An antibody Fv against a NigD-like protein

The target is a NigD-like C-terminal beta sandwich domain-containing protein from Sunxiuqinia.

Target sequence: MNKFSLILLLAFIWACTEKQEVPDLKIKTTGVSDYVDLNFSNADSLMNDPVKINTVKVEGDLLIVNLSYGGGCKVHTIDLARVHPWCGTPPLPPPSFEIRHNANNDFCEAWFTETLQFDISRLRESGESPVTFTFSATGYGDEHFQKELSYEFE

Starting Fv: VH: QVQLVQSGAEVVKPGASVKVSCKASGYTDDGYYIHWVRQAPGQGLEWIGSIFSLDGKPNYAQKFQGRATLTVDTSISTAYMELSRLRSDDTAVYYCTRRGGGDPISMGVWGKGTTVTVSS VL: DIVMTQTPLSLSVTPGQPASISCKSSQSLYAYKFGYLLSWYLQKPGQSPQSLIYKASNRASGVPDRFSGSGSGTDFTLKISRVEAEDVGVYYCGQSLEKPYTFGSGTKVEIK

The predicted pose of the binder on its target:
Amino acid sequence: MNKFSLILLLAFIWACTEKQEVPDLKIKTTGVSDYVDLNFSNADSLMNDPVKINTVKVEGDLLIVNLSYGGGCKVHTIDLARVHPWCGTPPLPPPSFEIRHNANNDFCEAWFTETLQFDISRLRESGESPVTFTFSATGYGDEHFQKELSYEFE
Amino acid sequence: QVQLVQSGAEVVKPGASVKVSCKASGYTDDGYYIHWVRQAPGQGLEWIGSIFSLDGKPNYAQKFQGRATLTVDTSISTAYMELSRLRSDDTAVYYCTRRGGGDPISMGVWGKGTTVTVSS
Amino acid sequence: DIVMTQTPLSLSVTPGQPASISCKSSQSLYAYKFGYLLSWYLQKPGQSPQSLIYKASNRASGVPDRFSGSGSGTDFTLKISRVEAEDVGVYYCGQSLEKPYTFGSGTKVEIK
């Protein structure tokens, strides 16, 4: 039996499960948010209530998302989550991001549109430019938004 | 220039059903609620229910649960209210209405109403 | 259900005089982020209702400044500082906090 094959399997299993906590988001003074890492151990720490994605684009180090949602009576939170694979072998899939919306059970019927900015510069840790990634969100009425995007940096 | 254009007056017999339409124009938003409110002759306003355009999910006042059916056809920007097992006390003007201009609480856009007369 | 109690049921007002209409709700109408989800509507004879006041105190577009709304919690007031002939109709308060959305019984305003 090859000793390297066994070691690689154990390392991949541990990499898939080592994220144990949702990082505290540090809001920059310009209203830019960092993204949250989700893995198997914390996958349900962020709610996945519906949003409608109107536009999404990369500008510099920012993912700019224009989205809409219903509410008006309670506080909502909207996070960008990087969803890490449950378990994988090389080569690993491209980065995957999701919008995570906590509507806090807000059944009010106002319709809001917001533009949110997320710092994706941590993707530079790959060392290669451009970084191709997927962006997705759970929509209304079983709709699902998905788009491939590219992050270029020097 | 938001408008709600309703279907014409109806005269129906007790026990029958009626279906009123409400066509929206001038909106840029994909996500909206259409509300249905009725007013019996000489009476006040009574909320029937609402429906969300993007998921077609209705809500009903308890009084109308099981008799009212709200639907939306987004391809033609039209909402429908069907009321079944009609009684004489269902005689009313039926309005469709929406919030205006992004304000979450004002029913600022009203249709002209559809008179439904239940006559034996 | 939130009960909306509106008083008086009718007003007869001399042109140029003030008018005041009360609306009381059975529970607070406070909504985080928006304030009080209380609206006032006017239904002129033969017309659909039209919005006058939203969020208790904000005038809808095109509404003259002689109309003002005030109140908080469960107690709300619509005031007309100088009633004009065009102000004739039935005034309704309505809440949009909880379904079913409910209205006051109406206040008929007439010129005398």

Every structure and every effect on binding described here is computed rather than measured.

The first variant changes H:Ser50 to Lys in CDR-H2 and is predicted to bind more weakly than the starting design, which remains the incumbent, or best design so far. (H: and L: mark the binder's heavy and light chains, each numbered sequentially; target residues have no prefix.) Serine hydrogen-bonds to Glu109 in a target loop. Lysine forms a salt bridge there instead, but L:Lys99 loses its own bridge and packing with that glutamate. The new charge appears to displace an existing partner.

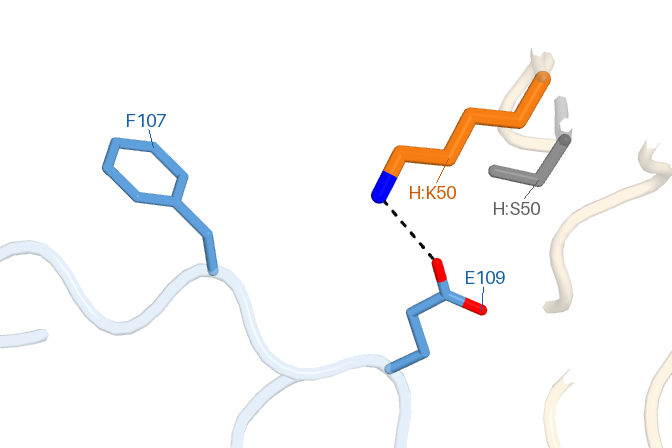
H:Ser50 to Lys, with the old side chain in gray, the new one in orange, and target residues Phe107 and Glu109 in blue. Each close-up shows one of several predicted models, with close polar atoms joined by dashes; the text goes by what most predictions agree on, which may be fewer bonds.

Changing H:Phe52 to Gly, also in CDR-H2, is strongly disfavored by the calculation. The phenyl ring lies against Trp111 and Tyr140 on the target's strands, and without it no reliable bound arrangement emerges. Glycine offers these aromatic residues no side chain, so the replacement probably removes an anchor.

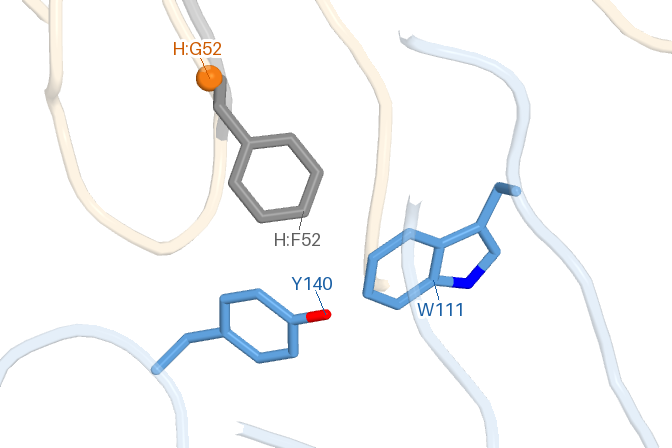
H:Phe52 to Gly beside target residues Trp111 and Tyr140.

In CDR-H3, H:Pro104 to Gly leaves predicted affinity essentially unchanged and is not kept. Proline rests against Ala110, whereas glycine only grazes Glu109 and Ala110. Neither the ring's packing nor its rigidity seems to contribute much.

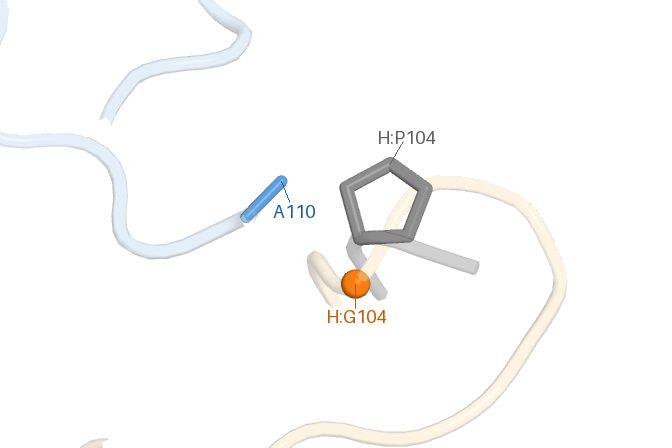
H:Pro104 to Gly near target residue Ala110.

With H:Asp55 to Glu in CDR-H2, predicted affinity falls steeply. Aspartate sits against Tyr140, while the glutamate variant cannot be placed on the target with confidence. Because the charge is the same, the likely difficulty is the extra methylene, which may fit poorly or alter the loop's shape.

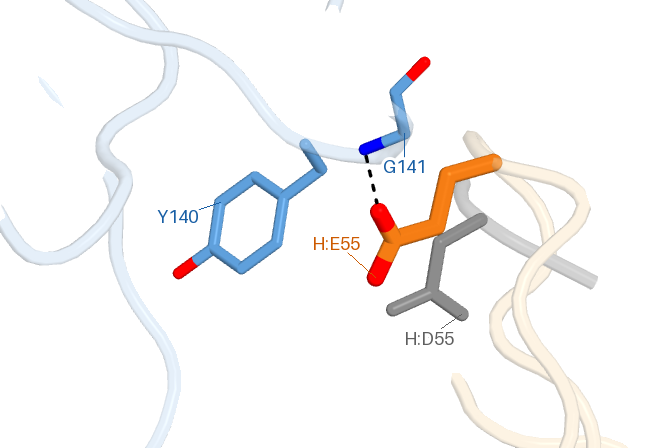
H:Asp55 to Glu with target residues Tyr140 and Gly141.

The calculation is indifferent to L:Tyr32 to Trp in CDR-L1, and the incumbent stands. Tyrosine contacts Val75. The larger indole also covers Cys73 and Lys74, and neighboring L:Lys33 settles against Phe112. Broader coverage of this target loop brings no evident predicted benefit.

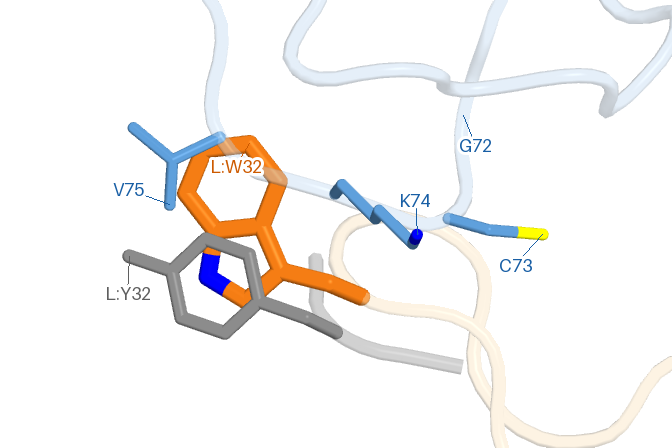
L:Tyr32 to Trp alongside target residues Gly72, Cys73, Lys74 and Val75.

The variant carrying H:Ser50 to Tyr is predicted to bind much more weakly. Where serine supplies a hydrogen bond to Glu109, tyrosine yields no dependable model of the complex, although it too has a hydroxyl. Together with the lysine result, this suggests that the position needs a short side chain.

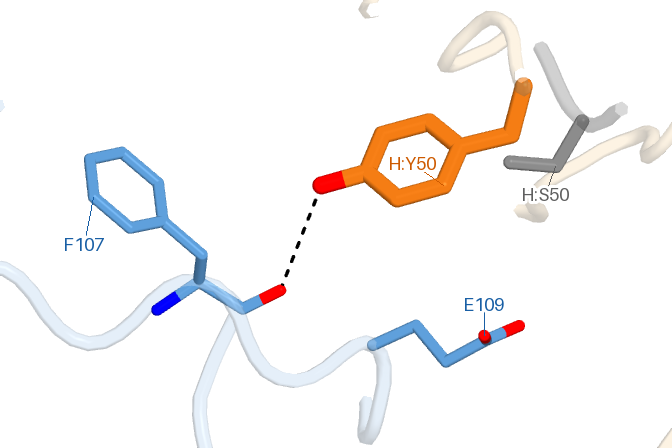
H:Ser50 to Tyr with target residues Phe107 and Glu109.

L:Tyr101 to Ser, in CDR-L3, is neither favored nor disfavored and is not carried forward. The ring's packing against Glu109 disappears, and serine finds no lasting partner. Meanwhile L:Tyr32 gains contact with Cys73 and L:Lys33 with Phe112, which may offset the loss.

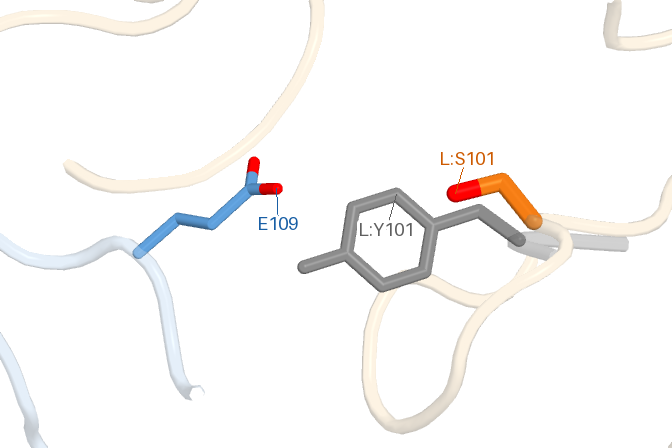
L:Tyr101 to Ser near target residue Glu109.

Predicted affinity falls on changing H:Asp29 to Phe in CDR-H1. Aspartate only brushes Trp111, and phenylalanine makes no persistent contact. The adjacent H:Asp30, however, loses its packing and salt bridge with Lys52 on a target strand. The cost may therefore be indirect, arising from a disturbance of the binder's loop.

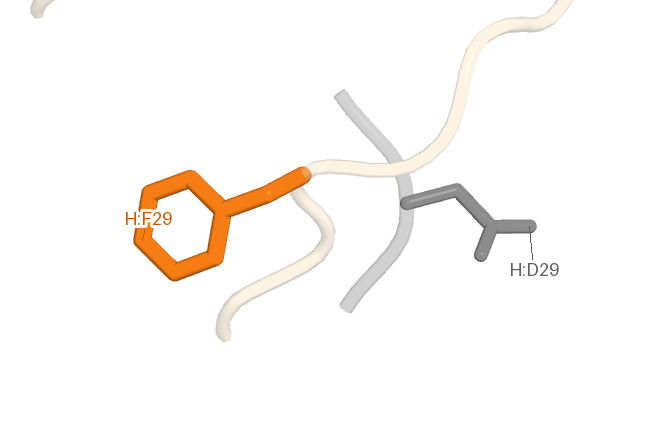
H:Asp29 to Phe, with the old binder superposed on the new pose and no target residue close enough to draw.

H:Leu54 to Tyr, in CDR-H2, is disfavored by the calculation. Leucine nestles against both Trp111 and Tyr140. Tyrosine keeps Trp111 and adds packing and a hydrogen bond with Lys52, but gives up Tyr140. The new polar contact apparently does not make up for leucine's fit against the aromatic pair.

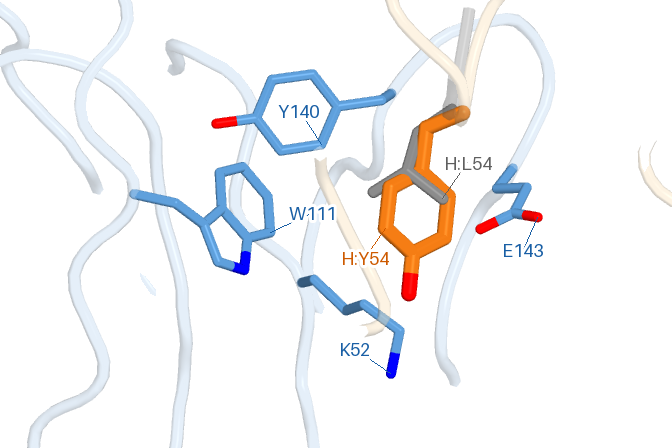
H:Leu54 to Tyr among target residues Lys52, Trp111, Tyr140 and Glu143.

Changing H:Asp30 to Trp in CDR-H1 causes a large fall in predicted affinity. Aspartate lies against Lys52 and pairs with its charge, whereas the tryptophan variant has no well-defined placement. Loss of the salt bridge, added bulk or both could be responsible.

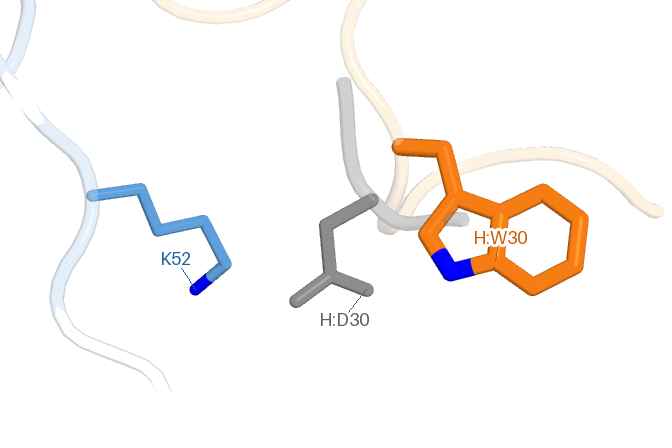
H:Asp30 to Trp beside target residue Lys52.

The variant with L:Lys33 to Arg in CDR-L1 is predicted to bind more tightly and becomes the incumbent. Lysine scarcely reaches Glu114. Arginine forms a salt bridge with it, hydrogen-bonds to Tyr69 and lies against Gly72 and Phe112, while its backbone hydrogen-bonds to that of Gly72. Elsewhere, L:Tyr32 gains contact with Cys73, and L:Lys99 gains a hydrogen bond to the backbone of Phe107. With the charge unchanged, the advantage plausibly comes from the reach of the flat guanidinium group and its ability to donate hydrogen bonds in several directions.

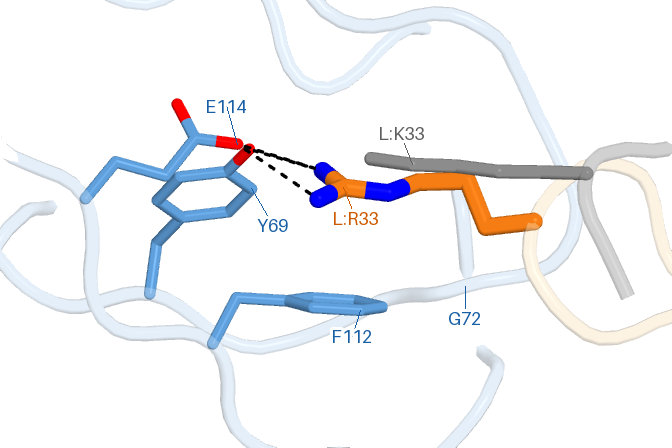
L:Lys33 to Arg among target residues Tyr69, Gly72, Phe112 and Glu114.

Tried on this new incumbent, H:Leu54 to Tyr is strongly disfavored. This time tyrosine retains leucine's contacts with Trp111 and Tyr140 and also touches Lys52, without a hydrogen bond. Losing Tyr140 thus cannot explain both results. A poorer fit of the larger, more polar ring is possible, but the contacts do not establish the cause.

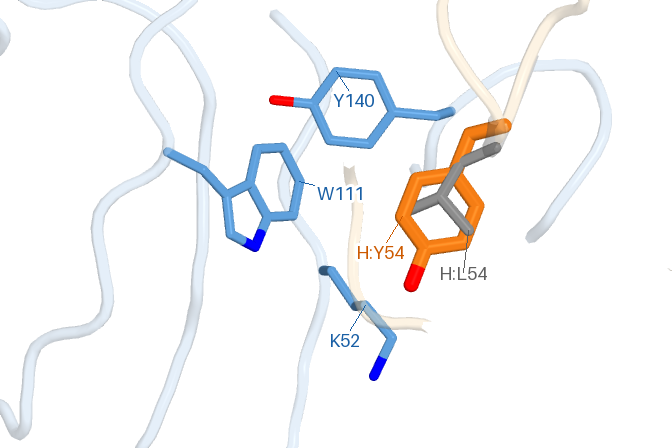
H:Leu54 to Tyr with target residues Lys52, Trp111 and Tyr140.

With L:Phe34 to Leu in CDR-L1, predicted affinity rises, and this variant, which retains L:Arg33, becomes the incumbent. Leucine meets Gly72, Ala110 and Phe112 just as phenylalanine does, while H:Ile105 loses its packing against Ala110. These contacts do not explain the gain, though a smaller nonpolar side chain may sit more comfortably on the same surface.

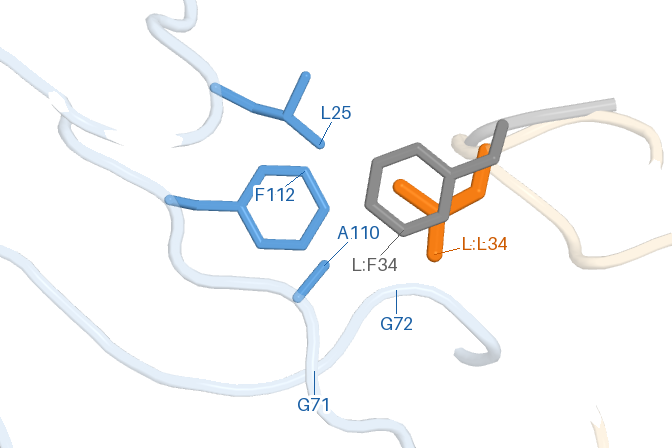
L:Phe34 to Leu, with the old binder superposed on the new pose, near target residues Leu25, Gly71, Gly72, Ala110 and Phe112.

The calculation disfavors H:Tyr33 to Lys in CDR-H1. Like tyrosine, lysine lies against Glu109, and it adds a hydrogen bond to the backbone of Phe107, but the binder shifts on the target. L:Ala31 gains contact with Cys73, while L:Lys99 loses its packing and salt bridge with Glu109 and L:Tyr101 loses its hydrogen bond to that residue. As with H:Ser50 to Lys, an extra lysine seems to unsettle the glutamate's existing partners.

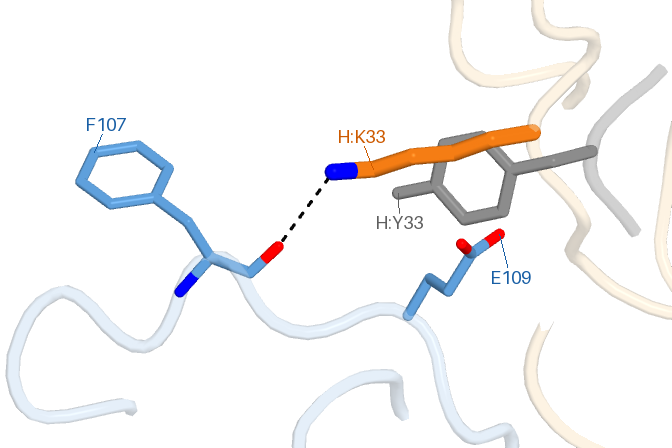
H:Tyr33 to Lys beside target residues Phe107 and Glu109.

H:Ile105 to Arg, in CDR-H3, gives a variant predicted to bind more weakly. In the incumbent, isoleucine only skims Glu109 and Ala110, and arginine holds no stable contact at all. The cause is unclear, although a charge without a partner could be costly at the edge of an interface.

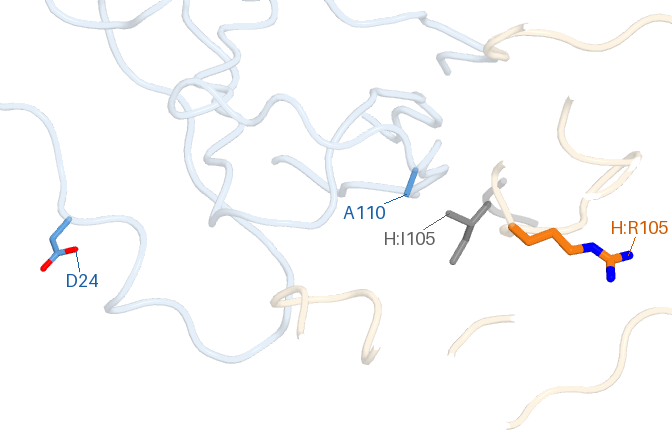
H:Ile105 to Arg with target residues Asp24 and Ala110.

Changing H:Arg99 to Glu in CDR-H3 lowers predicted affinity. Arginine has only marginal contact with Trp111, and glutamate has no consistent contact with the target. H:Ile105 moves against Glu109 and Ala110, but L:Tyr101 loses its packing against Glu109, suggesting that the effect passes through other binder residues.

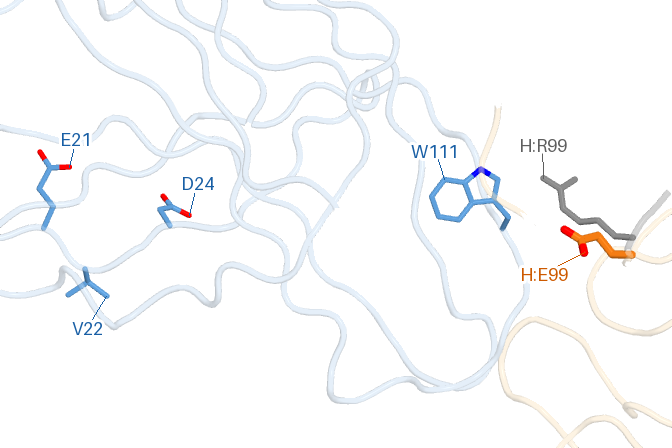
H:Arg99 to Glu with target residues Glu21, Val22, Asp24 and Trp111.

At the same position, H:Arg99 to Asn is disfavored by the calculation. The slight contact with Trp111 gives way to no sustained contact, and L:Tyr101 again loses its packing against Glu109. Since asparagine is neutral, an added negative charge cannot account for both outcomes. Arginine's length or positive charge may help hold the surrounding loops in place.

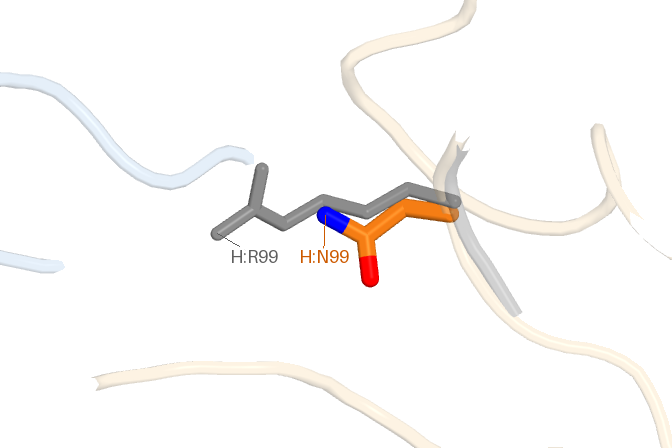
H:Arg99 to Asn, with the old binder superposed on the new pose and no target residue close enough to draw.

The best design overall carries L:Lys33 to Arg and L:Phe34 to Leu. It is predicted to bind much more tightly than the starting Fv, and its interface is modelled with confidence.

Final Fv: VH: QVQLVQSGAEVVKPGASVKVSCKASGYTDDGYYIHWVRQAPGQGLEWIGSIFSLDGKPNYAQKFQGRATLTVDTSISTAYMELSRLRSDDTAVYYCTRRGGGDPISMGVWGKGTTVTVSS VL: DIVMTQTPLSLSVTPGQPASISCKSSQSLYAYRLGYLLSWYLQKPGQSPQSLIYKASNRASGVPDRFSGSGSGTDFTLKISRVEAEDVGVYYCGQSLEKPYTFGSGTKVEIK

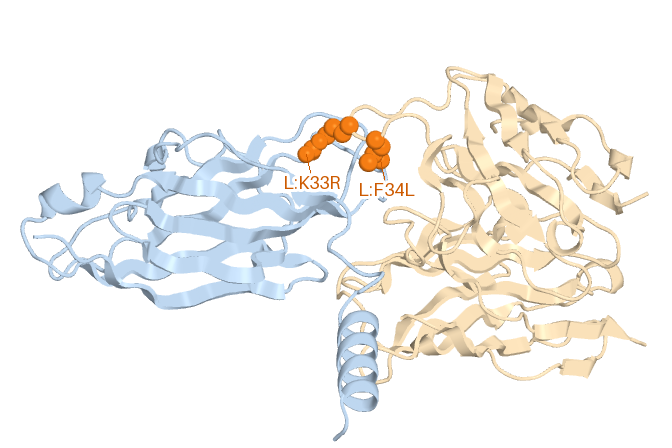
The whole final complex, with the target in pale blue, the binder in pale orange, and the changed side chains L:Arg33 and L:Leu34 as orange spheres.

Against this target, the predictions favor L:Arg33 reaching Tyr69 and Glu114, with the modestly sized, nonpolar L:Leu34 beside it on Gly72, Ala110 and Phe112. An aromatic residue, L:Tyr32 or a tryptophan in its place, covers the loop around Val75. The target's Trp111 and Tyr140 are best served by the ring of H:Phe52 and the aliphatic H:Leu54, with the short H:Asp55 against Tyr140. Around Glu109, the favored arrangement combines the small hydroxyl side chain of H:Ser50, the ring of H:Tyr33 and the charge of L:Lys99. L:Tyr101 joins them, although serine is tolerated there in the starting design.

The predictions argue against extra lysines around Glu109, against removing the ring of H:Phe52, and against enlarging H:Ser50, H:Leu54 or H:Asp55. They also disfavor bulky aromatics in place of H:Asp29 or H:Asp30 and favor keeping H:Arg99 and H:Ile105, even though none of these is a main contact in the final model.